Designing a nanobody against a thermonuclease family protein

The target is a thermonuclease family protein from Methylobacteriaceae, or possibly one domain of it. The binding site is a largely helical surface bordered by loops.

Target sequence: GETVPATAVPPPAPPAPIPSNAGPEVRGVPEVVDTGTLTIRGRTVRLLGVVGEGGALARQLARYLRRREVVCSGDTEMRCRLDGDDLAALIVTAGGARATEDAPPDLVEAEDQARAERAGLWQRER

Starting binder, a nanobody of 112 residues: EVQLVESGGGLVQAGGSLRLSCVASGIFNFLSILAWYRQPPGNERDWVATIFAGSTNYADSVKGRFTVSRDNAKNTLYLQMNSLEPEDTATYYCWDRLDDIWGQGTLVTVSS

Backbone model:
């Protein structure tokens, strides 16, 4: 038989479908305030560990997220997922935002990668 | 509408180098996946290289010889091609995956 690609490995059983009361999750197609701040169904969602950028980067993120649903959970600051991927990590890895001083280790690593690869904010030309 | 224009192709001897450029009429999205493909004469379009936020990936046939890069300030995608071989002869296309936009291509001919 063929080798199963990593993306085809059966995922762990999904959590039960989101209950009708939804708990602490916020779900929807976001509006982008900046690269660290979204609005979902009228609720402001701040991405945990991210220093957001406005302007062109915010507009680019908005275009990327157009018609795409994210799922966020948390309190004052939230973790959001896009198609199962951590949205903050995606943004920071691509150089769209900085990690805060006290960001979780995965965002610090994402920022280090973005800096090393000269992505987005970190790009420099002679 | 956003357009992509490749340039830098031409005739070069085996062992030589060329640098291709792909300039966009709009700003590349920082989240875009950008790629180079090539179509050898009489063949299908083959993937060459991909770049996402500085992370690069290459087809086995070009690893170590080709380097993809991007410059967001100049809104340009590059392909540096070294140690060219006759089998590298093809029309080279750039592709913006996010918007599914292709350039018109630039012909590279590698003579022995």
């Amino acid at each position: 038989g063929e080798t199963v690609p990593a993306t085809a490995v059966p995922p762990p059983a999904p959590p039960a479908p989101i209950p009708s009361n939804a708990g602490p999750e916020v779900r929807g197609v976001p509006e982008v305030v900046d690269t660290g701040t979204l609005t979902i169904r009228g609720r402001t969602v701040r991405l945990l560990g991210v220093v957001g950028e406005g302007g062109a980067l915010a507009r680019q993120l908005a275009r990327y997220l157009r018609r795409r649903e994210v799922v966020c959970s948390g309190d004052t600051e939230m973790r959001c997922r896009l198609d199962g991927d951590d949205l903050a990590a995606l943004i920071v890895t691509a150089g769209g935002a900085r990690a805060t001083e006290d960001a979780p280790p995965d965002l610090v690593e994402a920022e280090d990668q973005a800096r090393a690869e000269r992505a987005g904010l970190w790009q420099r030309e002679r | 509408e956003v357009q992509l224009v490749e340039s830098g192709g031409g005739l070069v001897q085996a062992g030589g180098s060329l640098r291709l450029s792909c300039v966009a009429s709009g700003i590349f999205n920082f989240l875009s996946i950008l790629a180079w493909y090539r179509q050898p004469p009489g063949n299908e379009r083959d993937w060459v290289a991909t770049i996402f936020a500085g992370s690069t990936n290459y087809a086995d046939s070009v690893k170590g010889r080709f380097t993809v890069s991007r410059d967001n300030a100049k809104n340009t995608l590059y392909l540096q091609m070294n140690s060219l071989e006759p089998e590298d002869t093809a029309t080279y296309y750039c592709w913006d995956r996010l918007d599914d936009i292709w350039g018109q291509g630039t012909l590279v001919t590698v003579s022995s």

At the site, target Leu57, Leu61, Tyr64, Leu90 and Ala94 offer nonpolar surface beside the polar Gln60 and charged Arg63. The binder meets them with its loops CDR1, CDR2 and CDR3. Numbering runs sequentially along each chain and follows no antibody scheme. Every structure and every effect on binding here is computed, not measured.

1. How do serine in place of Phe52, valine in place of Ala53 and lysine in place of Arg97 alter the binder's interaction with the target? They leave the predicted interaction about the same. In CDR2, serine gives up the ring's contact with target Leu90, while valine reaches beyond target Ala94 to Leu90 and Thr93. Binder position 97 makes no lasting contact either way. A loss and a gain may be cancelling, and the starting design is kept.

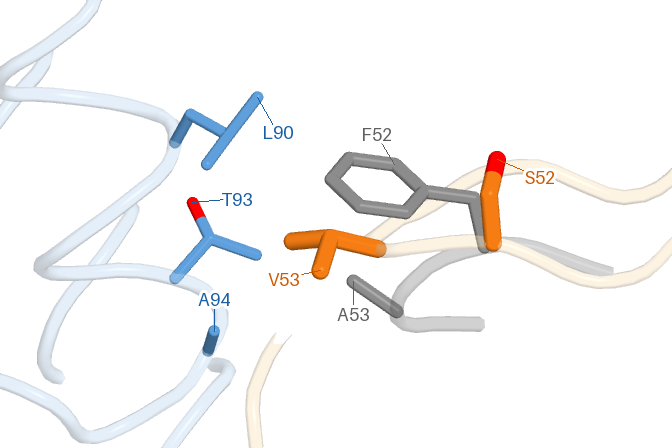
Serine in place of Phe52 and valine in place of Ala53, with old side chains gray, new ones orange, and target Leu90, Thr93 and Ala94 blue. Each close-up shows one of several predicted models, with close polar atoms joined by dashes; the description keeps to bonds found in a majority of the models.

2. Is isoleucine in place of Leu31 a gain-of-affinity change for the binder? No, it reduces predicted affinity. This CDR1 residue still meets target Tyr64 and Ala94 but loses Leu61, and the binder shifts, bringing its Arg45 against target Val4. The two side chains are equal in size, so isoleucine's branch near the backbone may suit this surface less well. Leucine stays.

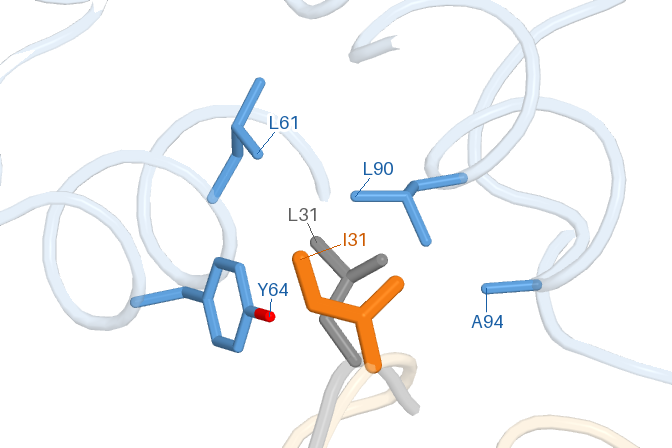
Isoleucine in place of Leu31, with target Leu61, Tyr64, Leu90 and Ala94.

3. In which direction do tryptophan in place of Phe30, phenylalanine in place of Leu31 and valine in place of Phe52 shift the binder's affinity? Downward; predicted affinity drops steeply. Binder Phe30 ordinarily lies against target Leu57, Gln60, Leu61, Ala94 and Gly96, and the other two residues extend that nonpolar contact. The new design cannot be placed reliably on the target and is discarded. Enlarging two neighbours at once may crowd CDR1, but no single change can be blamed.

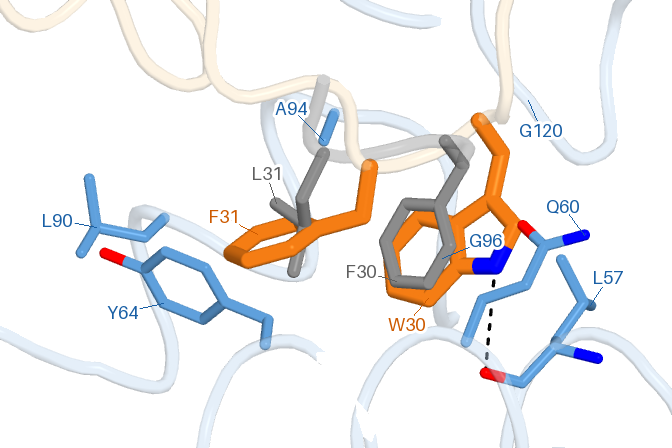
Tryptophan in place of Phe30 and phenylalanine in place of Leu31, with target Leu57, Gln60, Tyr64 and Ala94.

4. Is binding enhanced by lysine in place of Arg97 in the binder's CDR3? Yes, it is predicted to be enhanced. Both side chains are positively charged and neither holds a steady contact with the target, so direct contacts do not explain the gain. This becomes the best design so far, and Lys97 is carried forward.

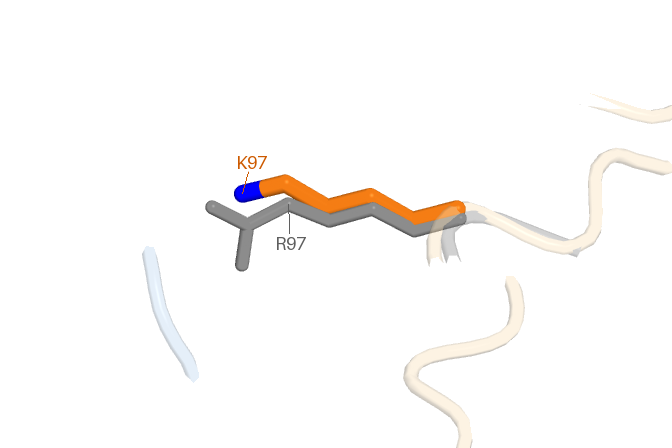
Lysine in place of Arg97, with no target residue close enough to draw.

5. What, is the effect on the binder of asparagine in place of both Leu31 and Ala53, with glutamate in place of Asp99? Negative, and strongly so in the prediction. In the best design so far, Leu31 rests on target Tyr64 and Leu90, Ala53 touches target Ala94, and Asp99 forms a salt bridge with target Arg63. No dependable arrangement emerges after the changes, which are dropped. Glutamate keeps the charge, so polar amides facing nonpolar surface are the likelier cause, though neither is tested alone.

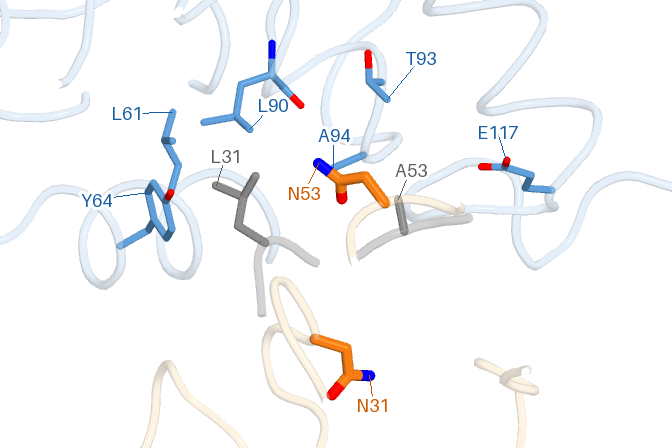
Asparagine in place of Leu31 and Ala53, with target Leu61, Tyr64, Leu90 and Ala94.

6. How do glutamine in place of Asn29, isoleucine in place of Phe52 and valine in place of Ala53 alter the binder's interaction? The modelled interaction is greatly diminished. Binder Asn29 hydrogen-bonds to the backbone of target Gln60, whereas the longer glutamine only grazes target Gln60 and Arg63. Isoleucine loses target Leu90, and as the binder moves, its Phe30 leaves target Ile91. Valine adds target Thr93, and binder Ile33 and Asn72 find target Tyr64 and Glu117, but these gains apparently cannot compensate. None of the changes is kept.

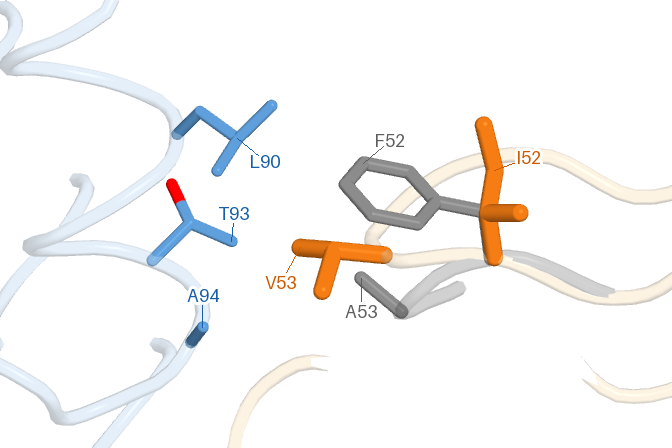
Isoleucine in place of Phe52 and valine in place of Ala53, with target Leu90, Thr93 and Ala94.

7. Does the binder gain affinity with isoleucine in place of Phe30? No, its computed affinity falls sharply. Isoleucine keeps target Leu57 and Ala94, and the backbone hydrogen bond to target Gln60 survives, but the ring's packing against target Gln60, Leu61, Ile91 and Gly96 is gone. The binder resettles with its Leu31 on target Ala94. In this design the smaller side chain seems to leave too much surface uncovered, and Phe30 stays.

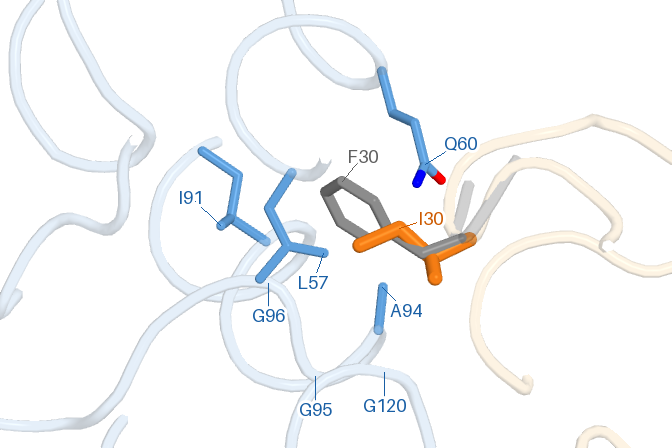
Isoleucine in place of Phe30, with target Leu57, Gln60, Ile91, Ala94 and Gly96.

8. Which way does glycine in place of Ser55, in the binder's CDR2, move affinity? Downward; affinity is expected to drop. Serine only brushes target Gln113 and Glu117, and glycine makes no stable contact. Yet the binder shifts: its Phe30 loses target Ile91 and its Phe52 loses target Leu90, although its Leu31 gains target Ala94. Glycine's flexibility may loosen the loop and disturb contacts some way off. Serine is retained.

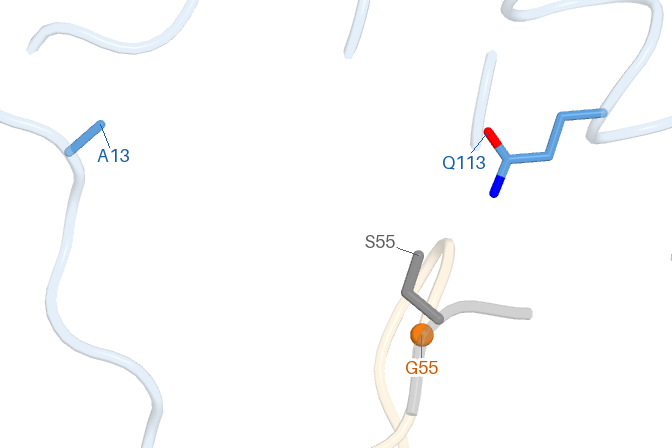
Glycine in place of Ser55, with target Ala13 and Gln113.

9. Is binding enhanced when the binder has leucine in place of Phe28, isoleucine in place of Phe30 and valine in place of Ala53? Yes, predicted binding is enhanced. Position 28 skims target Gln60 as before, and Ile30 again covers less than the ring, but Val53 spreads across target Leu90, Thr93 and Ala94. In the shifted complex, binder Leu31 gains target Ala94, binder Phe52 gains target Tyr64, and binder Asn72 hydrogen-bonds to the backbone of target Glu117. Since Ile30 alone fares badly in design 7, its value evidently depends on its companions. All three changes enter the best design so far.

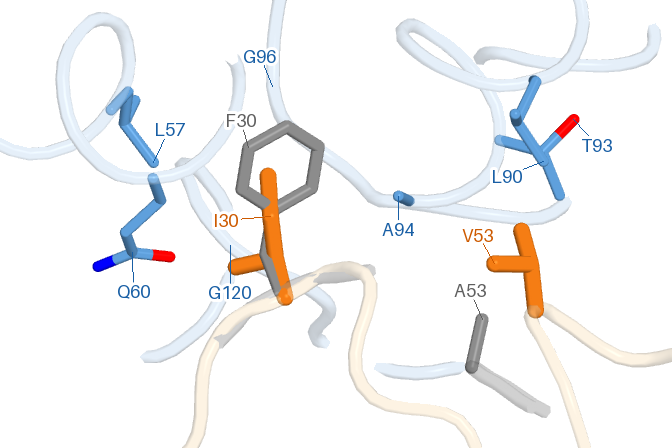
Isoleucine in place of Phe30 and valine in place of Ala53, with target Leu57, Leu90, Thr93 and Ala94.

10. What is the effect of proline in place of Ile30 on the binder? Negative, by a wide predicted margin. Ile30 sits against target Leu57 and Ala94, and its backbone hydrogen-bonds to target Gln60. With proline, the binder's position becomes uncertain. Proline restricts the backbone and has no amide hydrogen to donate, either of which could upset this part of CDR1. Ile30 remains.

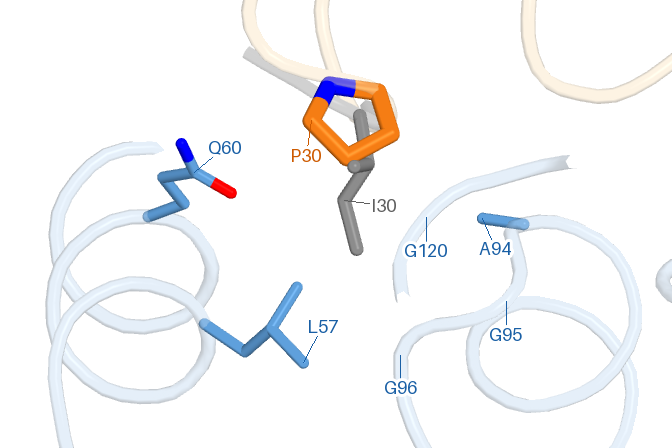
Proline in place of Ile30, with target Leu57, Gln60 and Ala94.

11. How does tyrosine in place of Phe52 alter the binder's interaction? The predicted interaction is diminished. The ring still lies against target Tyr64 and Leu90 and adds a hydrogen bond to that tyrosine. However, the binder moves, its Leu31 loses target Leu90, and its Leu98 loses a backbone hydrogen bond to target Arg63. Accommodating the hydroxyl may cost more than the new bond returns, so phenylalanine is kept.

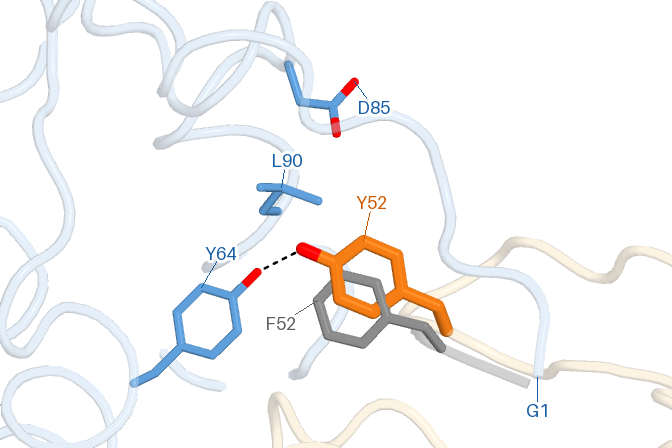
Tyrosine in place of Phe52, with target Tyr64, Asp85 and Leu90.

12. Do aspartate in place of Asn29, phenylalanine in place of Ile30 and alanine in place of Val53 give the binder a gain in affinity? No, they reduce modelled affinity. Aspartate gains a salt bridge with target Arg63 but lacks the hydrogen bond to the target's Gln60 backbone. Phe30 recovers its broad contact, while Ala53 hardly reaches the patch that valine covers. Binder Leu98 also loses its hydrogen bond to target Arg63 and its contact with target Tyr64. The losses appear to outweigh the gains, and the design is set aside.

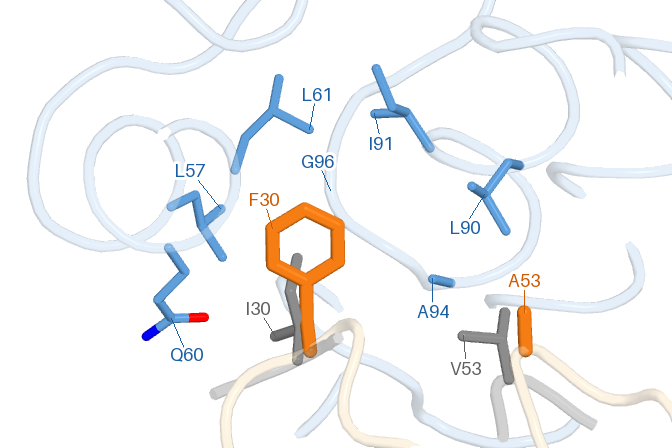
Phenylalanine in place of Ile30 and alanine in place of Val53, with target Leu57, Leu61, Leu90 and Ala94.

13. In which direction does glycine in place of Val53 shift the binder's affinity? Downward; a large drop is predicted. Valine covers target Leu90, Thr93 and Ala94, whereas glycine has no side chain to offer, and no convincing complex results. Lost nonpolar contact and a floppier CDR2 could both contribute. Val53 stays.

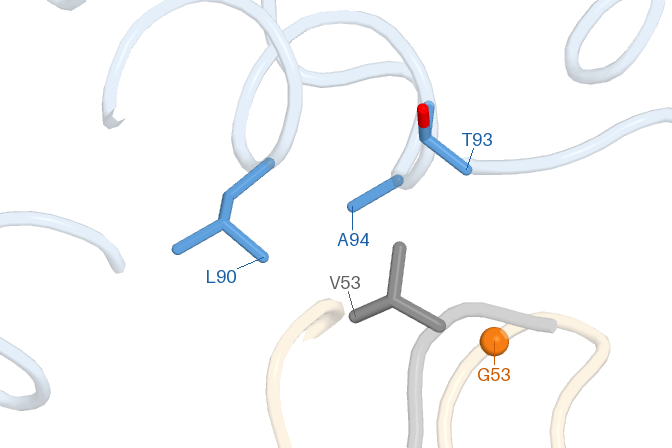
Glycine in place of Val53, with target Leu90, Thr93 and Ala94.

14. Is binding enhanced by alanine in place of Phe52 in the binder? No, computed binding is diminished. The ring spans target Tyr64 and Leu90, and alanine's methyl group holds neither. The binder also shifts, and its Leu98 loses both its packing and its hydrogen bond with target Arg63. This suggests that the ring, which is retained, helps position the binder beyond CDR2.

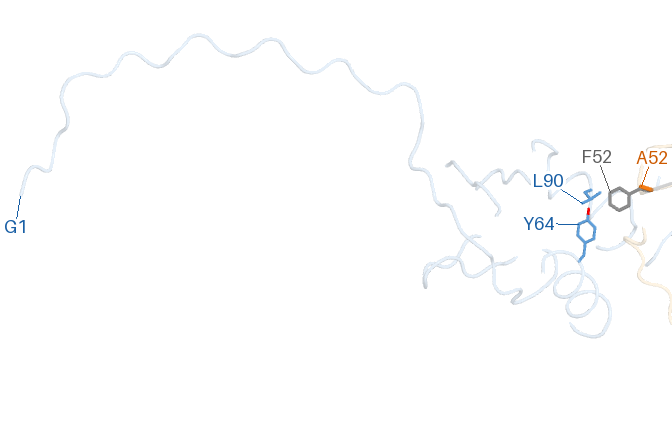
Alanine in place of Phe52, with target Gly1, Tyr64 and Leu90.

15. What is the effect, of threonine in place of Ile33 in the binder's CDR1? Positive, according to the prediction. Neither residue makes a sustained contact with the target here, so the contacts leave the result unexplained. Threonine keeps the branched shape while being smaller and more polar, which might suit the binder's own surface. Thr33 joins the best design so far.

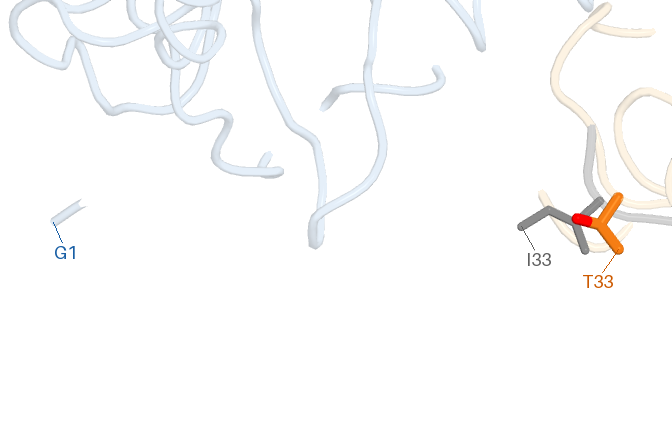
Threonine in place of Ile33, with target Gly1.

16. How does phenylalanine in place of Leu31 alter the binder's interaction? It leaves the predicted interaction essentially unaltered. The ring keeps leucine's contacts with target Leu61, Tyr64, Leu90 and Ala94 and adds Gln60 and Ile91, while binder Tyr37 meets target Val4. In exchange, binder Ile30 loses target Leu57 and binder Asn72 loses its hydrogen bond to target Glu117. The trade seems even, and leucine is kept.

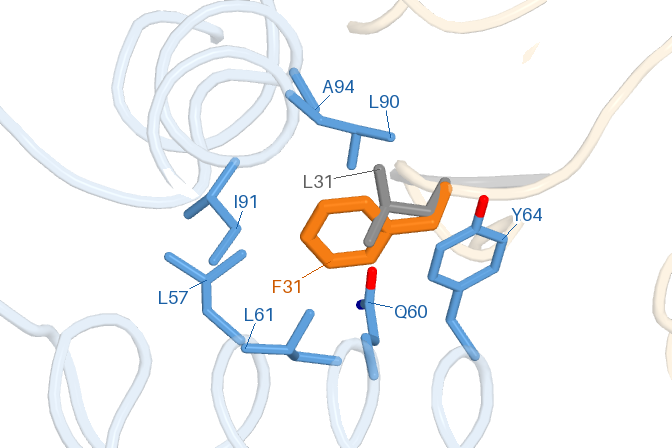
Phenylalanine in place of Leu31, with target Gln60, Leu61, Tyr64, Leu90, Ile91 and Ala94.

17. Does the binder gain affinity from glutamine in place of Ile30, isoleucine in place of Leu31 and histidine in place of Val53? No, predicted affinity is much reduced. The three original side chains converge on target Ala94 and its mostly nonpolar surroundings, and without them the binder finds no well-defined position. More polar groups at 30 and 53 plausibly suit that patch poorly, and Ile31 is unfavorable in design 2, but their shares cannot be separated. The changes are dropped.

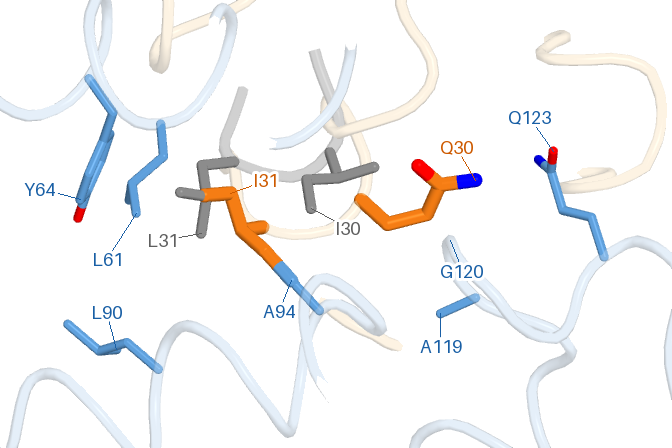
Glutamine in place of Ile30 and isoleucine in place of Leu31, with target Leu61, Tyr64, Leu90 and Ala94.

18. Which way does valine in place of Ile30 move the binder's affinity? Downward; affinity is expected to fall. Valine keeps the contacts with target Leu57 and Ala94 and the backbone hydrogen bond to target Gln60, so no lost partner accounts for the result. Being one carbon smaller, it may fill the space less snugly. Isoleucine stays.

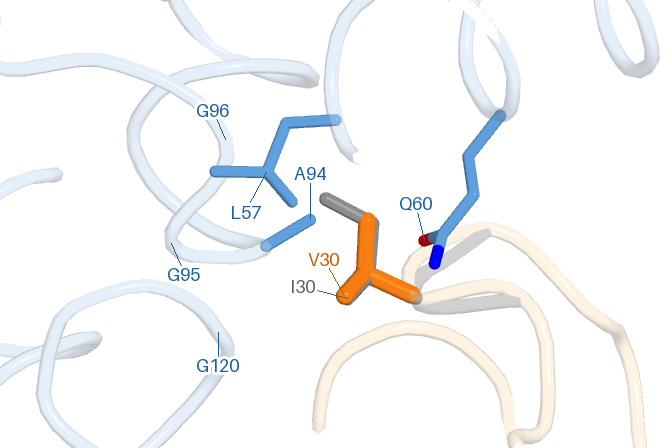
Valine in place of Ile30, with target Leu57, Gln60 and Ala94.

The best design overall is design 15, which is predicted to bind far better than the start and has a confidently modelled interface. It carries leucine in place of Phe28, isoleucine in place of Phe30, threonine in place of Ile33, valine in place of Ala53 and lysine in place of Arg97.

Final sequence: EVQLVESGGGLVQAGGSLRLSCVASGILNILSTLAWYRQPPGNERDWVATIFVGSTNYADSVKGRFTVSRDNAKNTLYLQMNSLEPEDTATYYCWDKLDDIWGQGTLVTVSS

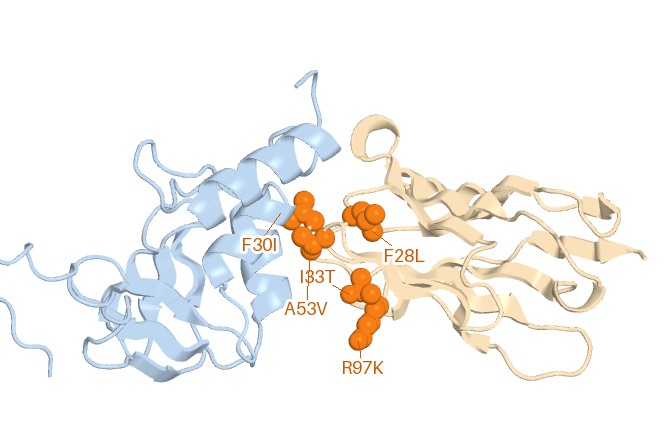
The whole final complex, with the target pale blue, the binder pale orange and the side chains that differ from the start as orange spheres.

The predictions favor a binder that covers the patch around target Ala94 with well-fitted nonpolar side chains at positions 30, 31, 52 and 53. Position 30 takes phenylalanine, or isoleucine when accompanied by Leu28 and Val53. Position 31 takes leucine or phenylalanine about equally well. Position 52 favors a plain phenyl ring against target Tyr64 and Leu90, and position 53 favors valine against target Leu90, Thr93 and Ala94.

Polar contacts surround this core in the favored design. Binder Asn29 and the backbone of Ile30 hydrogen-bond to target Gln60, binder Leu98 and Asp99 engage target Arg63, and Asn72 in the binder's framework bonds to target Glu117 and Gln123. Binder Thr33 and Lys97 are each favored too, despite having no steady contact.

The predictions argue against proline or valine at binder position 30, isoleucine at 31, alanine or tyrosine at 52, and glycine at 53 or 55. Designs that put several polar residues into the core, or enlarge 30 and 31 while shrinking 52, fare very poorly, though only as combinations. An added hydrogen bond or salt bridge brings no predicted gain in the designs where existing contacts are lost along with it.